# Designing a minibinder against a phage head-tail connector protein

The target was the phage gp6-like head-tail connector protein from Rhodobacterales.

Target sequence: MTPYLVVPPATMPVDLAALKAHLRVDGYTDNAQIEALQAGAVAMLDGWGGALGRCILPQTWAIDVTGPGPHLLPFPDASDVAVTAEGGALSSVQRNGALGVSVEVQDASAGQDITITAQYALPDARRPAAEVLIKLIVGNWYENRESVVVGMSVNELPMAANALISALRWFRV

Starting binder sequence: SKKMKLKILDAHKDIPDNIIRAILFMISKMNISEKEKQKLYAKLFEIDMSVTRAFNKIRDEIEAQ

This is the structural model for those sequences.
Amino acid sequence: MTPYLVVPPATMPVDLAALKAHLRVDGYTDNAQIEALQAGAVAMLDGWGGALGRCILPQTWAIDVTGPGPHLLPFPDASDVAVTAEGGALSSVQRNGALGVSVEVQDASAGQDITITAQYALPDARRPAAEVLIKLIVGNWYENRESVVVGMSVNELPMAANALISALRWFRV
Amino acid sequence: SKKMKLKILDAHKDIPDNIIRAILFMISKMNISEKEKQKLYAKLFEIDMSVTRAFNKIRDEIEAQ
């Protein structure tokens, strides 16, 4: 089942001042370029199809499923889980397993179409690692601005950035 | 104490969880079709749910003491 975005993140993970401090950039001339590099880094890492297999900043996703489950959520770190059907809200039970958060919908019938909506965000303890990762990616791309060359990939990033991706990555079913 | 029993239980849950995640990684690297991987993932999910439910039952029993 492919999840769909309901509420996107409100901001970028790293503010511009913090990125510029990391890059040792004092003026405003490259502000738009630096912001675009973060947007590219986030697009590569975050959400469905991202390299981390998880969400960085708070954002809301939904899945459409059938029956009472159990249903595995598309990302780790779910909160505010809500289940709805044509007749309104349904009760559910969440369980945190090795493969992620599963949801059982006690009142759903076997053939009933339901929507499961949840908010996802990295735990606060992991947020600094994600911010460092973004800074390293942006820094690498900024220092190699001519690297708009086709073929630049995650595999060509600094060793530290690849280590952070490995540490943060969620492998989903 | 109840609090200590719950800490011990939670610490022991890491062992099966780490094994299950390692198996997930191994399946992801297998040179087989995506259809065959999905069959294995479904079986792994059943195992994960069974282990999780067993630990939750023990947790509930400790909480009820």

All structures and binding outcomes here are computed predictions, untested by experiment.

## Trial 1: Leu24Glu and Tyr41Lys

Toward this target, Leu24Glu with Tyr41Lys was predicted to be strongly unfavorable. In the starting binder, Leu24 of helix 1 lay against target Leu99, Phe171 and Val173, and Tyr41 of helix 2 also met Val173. The variant could not be placed reliably. Charged groups are costly to bury against nonpolar side chains, which probably explained the loss. The starting design remained the incumbent, the best design so far.

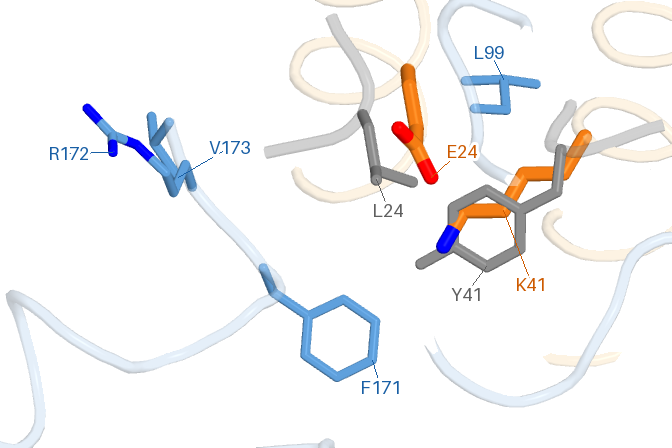
Leu24Glu and Tyr41Lys near target Leu99, Phe171 and Val173, with old side chains in gray, new ones in orange and target residues in blue. Each close-up shows one of several predicted models, with close polar atoms joined by dashes; the text goes by what most predictions agree on, which may be fewer bonds.

## Trial 2: Ile20Val and Phe45Met

With Ile20Val and Phe45Met introduced, the binder's predicted affinity fell sharply. Binder Ile20 had covered target Ala98 and Leu99, while Phe45 sat among target Pro70, Leu72, Leu99 and Ser102. No dependable binding geometry emerged. Although both replacements were hydrophobic, valine is shorter and methionine lacks a rigid ring, so either may have loosened the fit around Leu99. Neither was kept.

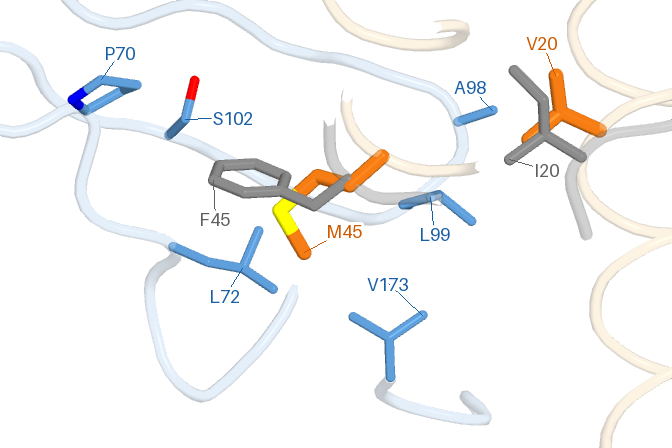
Ile20Val and Phe45Met with target Pro70, Leu72, Ala98, Leu99 and Ser102.

## Trial 3: Asp17Ser and Arg21Leu

The computed effect of Asp17Ser and Arg21Leu on binding was severely unfavorable. Binder Asp17 and Arg21, a turn apart on helix 1, had both rested on target Ala98. Opposite charges at this spacing can stabilize a helix, and the mutations removed that possibility, but the variant's position was too uncertain to reveal a cause. The incumbent stood.

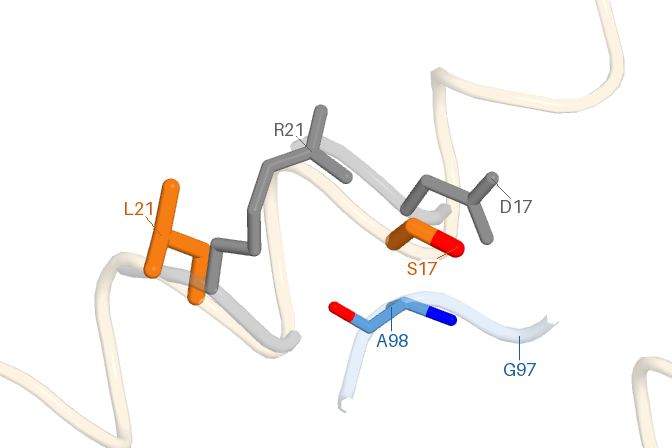
Asp17Ser and Arg21Leu near target Gly97 and Ala98, with the variant laid onto the earlier design's pose.

## Trial 4: Leu44Ile and Asp48Glu

Pairing Leu44Ile with Asp48Glu was modelled as highly unfavorable for binding. On binder helix 2, Leu44 had touched target Leu99, and Asp48 had nestled against the target's Gly97–Leu99 loop, hydrogen-bonding to the backbone of Ala98 and Leu99. The variant found no convincing placement. Backbone hydrogen bonds demand precise geometry, so glutamate's extra methylene may have overshot, although isoleucine's different branching could also have interfered. Both were discarded.

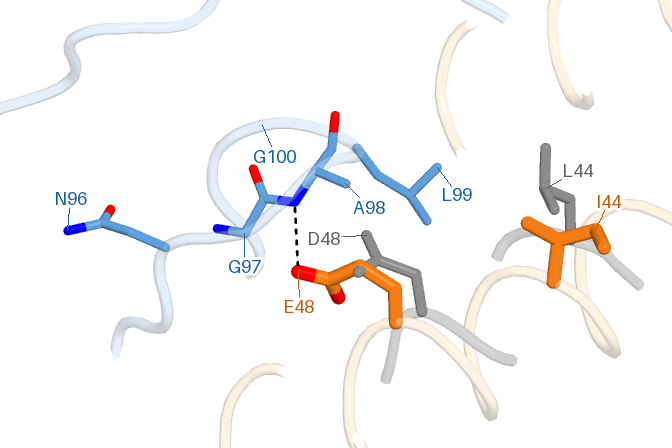
Leu44Ile and Asp48Glu beside the target loop containing Gly97, Ala98 and Leu99.

## Trial 5: Lys13Gln and Asn56His

After Lys13Gln and Asn56His, predicted affinity held roughly steady. Binder Lys13 had grazed target Asn96 and Gly97, and glutamine only brushed Asn96. On helix 2, His56 leaned on target Arg95 and hydrogen-bonded to it, where asparagine had scarcely reached, and binder Thr52 gained contact with Gly97. The added contacts brought no clear benefit, and the incumbent was retained.

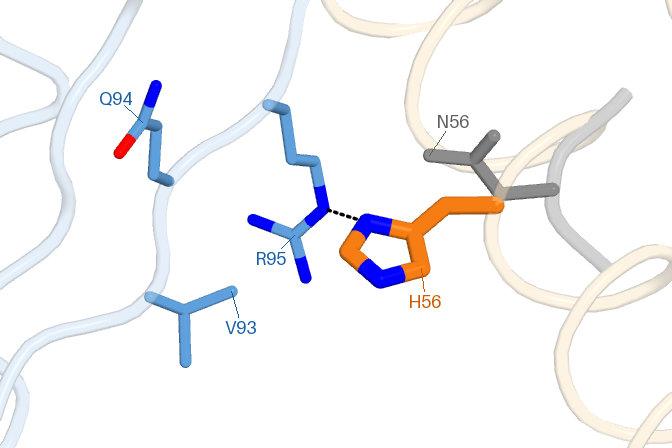
Asn56His beside target Val93, Gln94 and Arg95.

## Trial 6: Asp17His and Tyr41Phe

For Asp17His with Tyr41Phe, the predicted effect on binding was strongly unfavorable. The original binder residues had contacted target Ala98 and Val173, respectively, and the variant had no trustworthy pose. Position 17 exchanged a small acid for a ring, while position 41 lost only a hydroxyl. Both positions had now appeared in two losing pairs, but neither had been tested alone. The mutations were dropped.

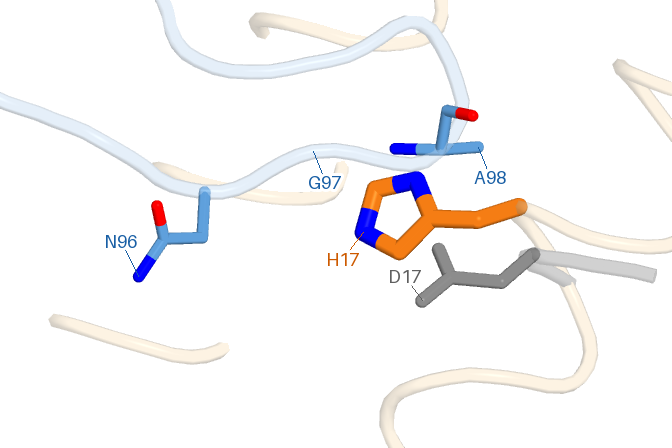
Asp17His near target Asn96, Gly97 and Ala98, with the variant laid onto the earlier design's pose.

## Trial 7: Leu24Ala and Arg53Asn

Leu24Ala together with Arg53Asn was computed to be favorable for binding. Binder Ala24 kept contact with target Phe171 but gave up Leu99 and Val173. On helix 2, Arg53 had formed a salt bridge with target Glu104 while lying near the like-charged Arg95. Asparagine lost the bridge and hydrogen-bonded to Arg95 instead. Less crowding at position 24 or less repulsion at 53 could have accounted for the gain. This variant became the incumbent.

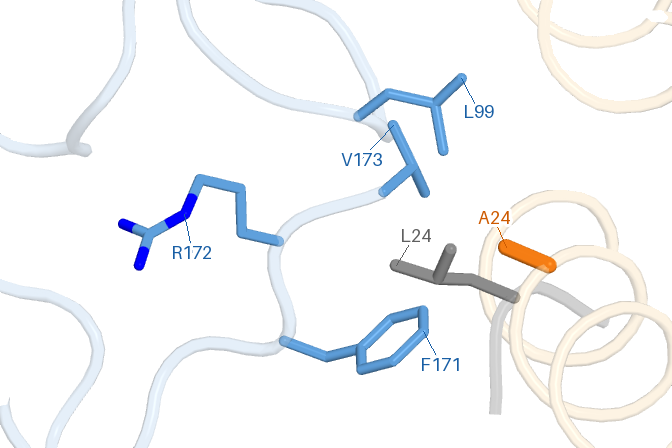
Leu24Ala facing target Leu99, Phe171 and Val173.

## Trial 8: Ala24Gly and Tyr41Leu

Once Ala24Gly and Tyr41Leu were introduced, modelled affinity dropped steeply. Binder Gly24 left target Phe171 and only skimmed Leu99 and Val173, while Leu41 lost tyrosine's hold on Val173. Elsewhere, binder Arg21 and Phe25 gained contacts at the target's C-terminal end, but Ser28 lost Phe171 and Met49 lost Pro70 and Ser102. The binder appeared to have shifted, perhaps because glycine weakened helix 1 or leucine could not replace the ring. Neither mutation was retained.

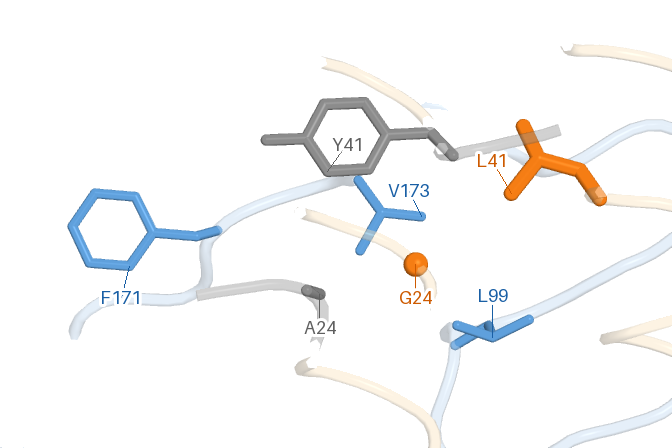
Ala24Gly and Tyr41Leu with target Leu99, Phe171 and Val173.

## Trial 9: His12Lys and Asn56Asp

The predicted effect of His12Lys and Asn56Asp on binding was favorable. Binder position 12 had no persistent target contact before or after. Asp56, however, turned a marginal approach to target Arg95 into a salt bridge. Charge complementarity was the likelier explanation, since the largely neutral histidine in trial 5 had reached Arg95 without clear benefit, though an indirect contribution from Lys12 remained possible. Both mutations entered the incumbent.

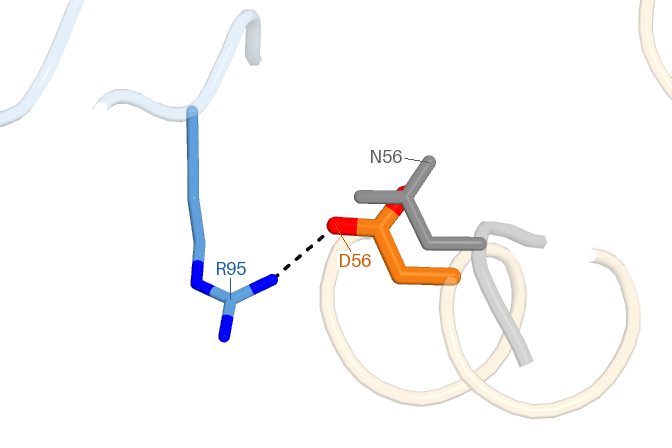
Asn56Asp beside target Arg95.

## Trial 10: Gln38His and Asp48Ile

Against the target, Gln38His with Asp48Ile was predicted to be very unfavorable. Binder Gln38, on helix 2, had made only glancing contact with target Val173, whereas Asp48 had engaged the backbone of Ala98 and Leu99. The complex could no longer be modelled with confidence. An isoleucine side chain cannot form hydrogen bonds, making position 48 the more plausible cause. The incumbent was unchanged.

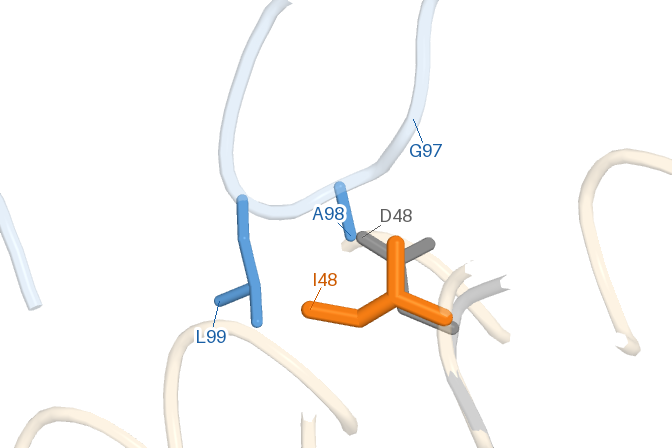
Asp48Ile at target Gly97, Ala98 and Leu99, with the variant laid onto the earlier design's pose.

## Trial 11: Ala24Val and Thr52Leu

With Ala24Val and Thr52Leu in place, predicted affinity fell. Binder Val24 added target Val173 to its contact with Phe171. Leu52, on helix 2, extended threonine's contact with target Arg95 to Asn96 and Gly97, and made a backbone hydrogen bond with Arg95. The broader contacts did not explain the decline, although the extra bulk may have kept the helices from seating well. The pair was rejected.

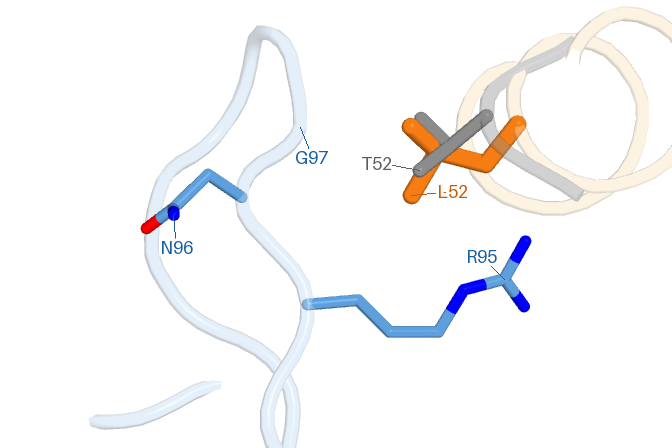
Thr52Leu against target Arg95, Asn96 and Gly97.

## Trial 12: Ser28Ala and Asn53Arg

The computed effect of Ser28Ala and Asn53Arg on binding was favorable, and the variant became the incumbent. Binder Ala28 met target Phe171 as serine had, but with a nonpolar side chain well suited to a helix. Arg53 gave up asparagine's hydrogen bond to target Arg95 and restored the Glu104 salt bridge. Binder Phe25, Met49 and Thr52 also gained contacts with Phe171, Arg95 and Gly97, respectively.

Arg53 again lay near Arg95, but binder Asp56 may now have offset the repulsion. The reversal also suggested, without proving, that Leu24Ala had driven the gain in trial 7.

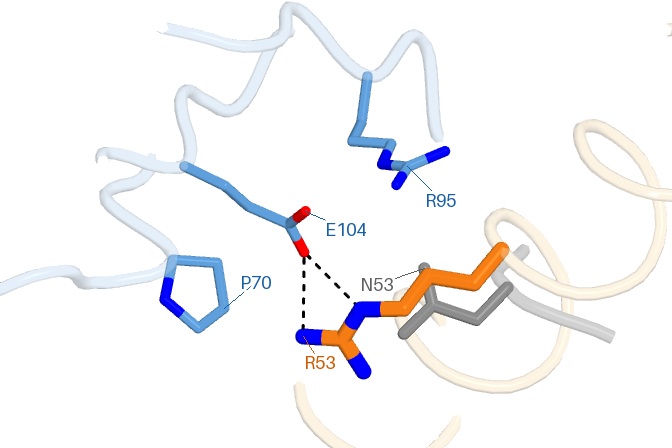
Asn53Arg with target Pro70, Arg95 and Glu104.

## Trial 13: Ile20Leu and Ala28Leu

Ile20Leu with Ala28Leu had essentially no predicted effect on binding. Binder Leu20 kept target Ala98 but lost Leu99, and Leu28 rested on Phe171 as alanine had. Both helix 1 positions seemed to tolerate another aliphatic residue, unless a gain at one masked a loss at the other. The incumbent stayed.

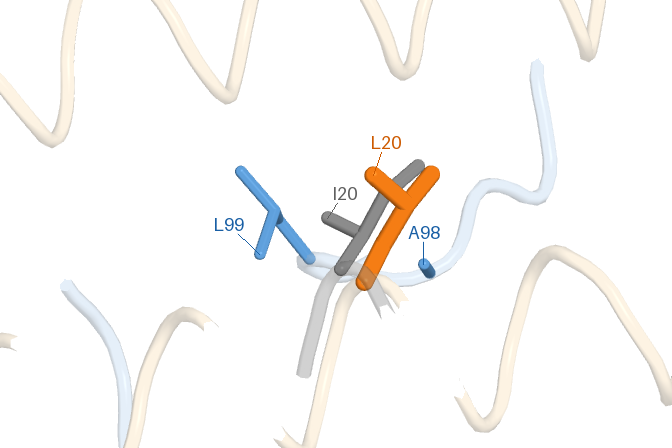
Ile20Leu beside target Ala98 and Leu99.

## Trial 14: Lys13Arg and Phe45Tyr

On introducing Lys13Arg and Phe45Tyr, modelled affinity stayed about level. Binder Lys13 by now hydrogen-bonded to the backbone of target Asn96, and arginine did likewise. Tyr45 preserved the ring's contacts with target Pro70, Leu72 and Leu99, adding hydrogen bonds to Ser102 and the Leu72 backbone. These may only have repaid the cost of removing water from the hydroxyl. Neither mutation was adopted.

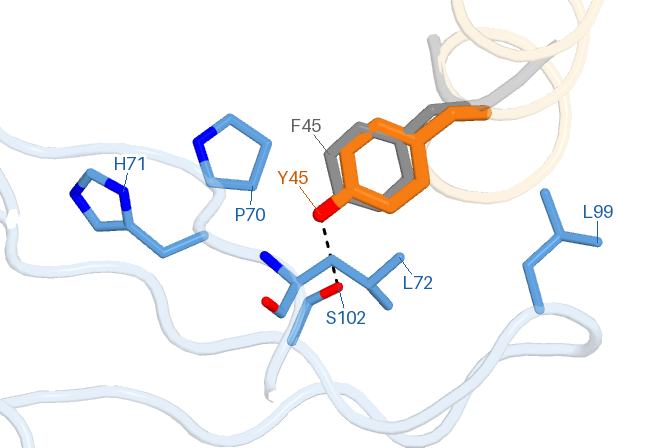
Phe45Tyr among target Pro70, Leu72, Leu99 and Ser102.

## Trial 15: Asp48Gln and Arg53Asp

The predicted effect of Asp48Gln and Arg53Asp on binding was markedly unfavorable. Binder Gln48 still hydrogen-bonded to the backbone of target Ala98 and Leu99, but no longer packed against Ala98. Asp53 traded the Glu104 salt bridge for one with Arg95. Binder Lys13 lost its bond to Asn96, and Thr52 lost Gly97.

Hydrogen bonding alone thus seemed insufficient at position 48, where aspartate's short reach and charge may both have mattered. Asp53 may also have been repelled by target Glu104 or binder Asp56. The incumbent was kept.

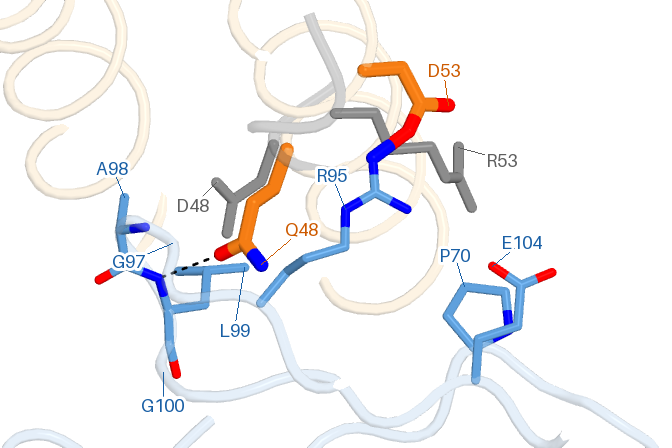
Asp48Gln and Arg53Asp with target Arg95, Gly97, Ala98, Leu99 and Glu104.

## Trial 16: Phe45Met and Thr52Trp

Combining Phe45Met and Thr52Trp was computed to be strongly unfavorable for binding. Binder Met45 reached target Leu72 and Leu99 but not Pro70 or Ser102, and Trp52 kept Arg95 while losing Gly97. The Lys13 bond to target Asn96, the Met49 contact with Pro70 and the Asp56 salt bridge with Arg95 all disappeared. Methionine probably underfilled its site, and tryptophan may have displaced helix 2. Both were discarded.

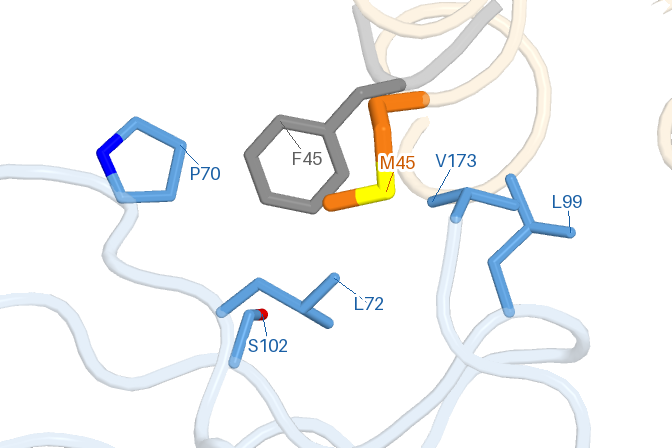
Phe45Met among target Pro70, Leu72, Leu99 and Ser102.

## The final design

The best design came from trial 12 and carried His12Lys, Leu24Ala, Ser28Ala and Asn56Asp, with position 53 back at arginine. Its interface was modelled confidently, and its predicted binding far surpassed that of the start.

Final binder sequence: SKKMKLKILDAKKDIPDNIIRAIAFMIAKMNISEKEKQKLYAKLFEIDMSVTRAFDKIRDEIEAQ

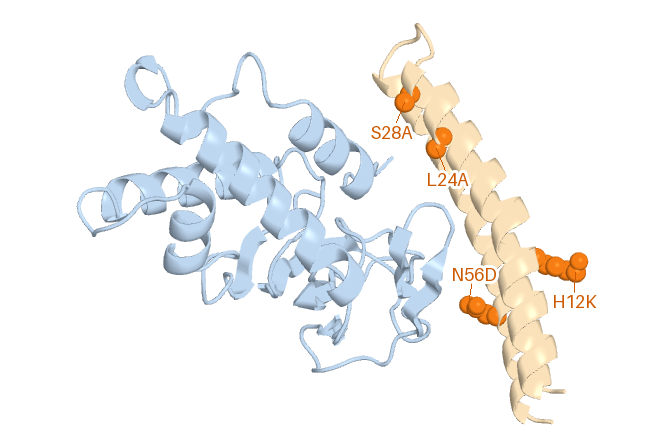
The final complex, with the target in pale blue, the binder in pale orange and side chains that differ from the start as orange spheres.

## What the target wants from a binder

Because mutations came in pairs, each preference is an inference. At the center, the predictions favored binder Asp48 against the backbone of target Ala98 and Leu99, and an aromatic ring, phenylalanine or tyrosine, at position 45 among Pro70, Leu72 and Leu99. Binder Ile20, Leu44 and Met49 supplied the surrounding nonpolar contacts.

Toward target Phe171 and Val173, they favored keeping binder Phe25 and Tyr41, with alanine at 24, even though it ended without a notable target contact, and alanine or leucine at 28. On the polar side, they favored binder Asp56 opposite target Arg95, Arg53 opposite Glu104, a compact Thr52, and lysine or arginine at 13 near the Asn96 backbone.

The predictions argued against replacing binder Asp17, Tyr41 or Asp48, and against methionine at 45, bulk at 52, and charge or glycine at 24. Overall, they favored close fit and matched charges over simply adding contacts.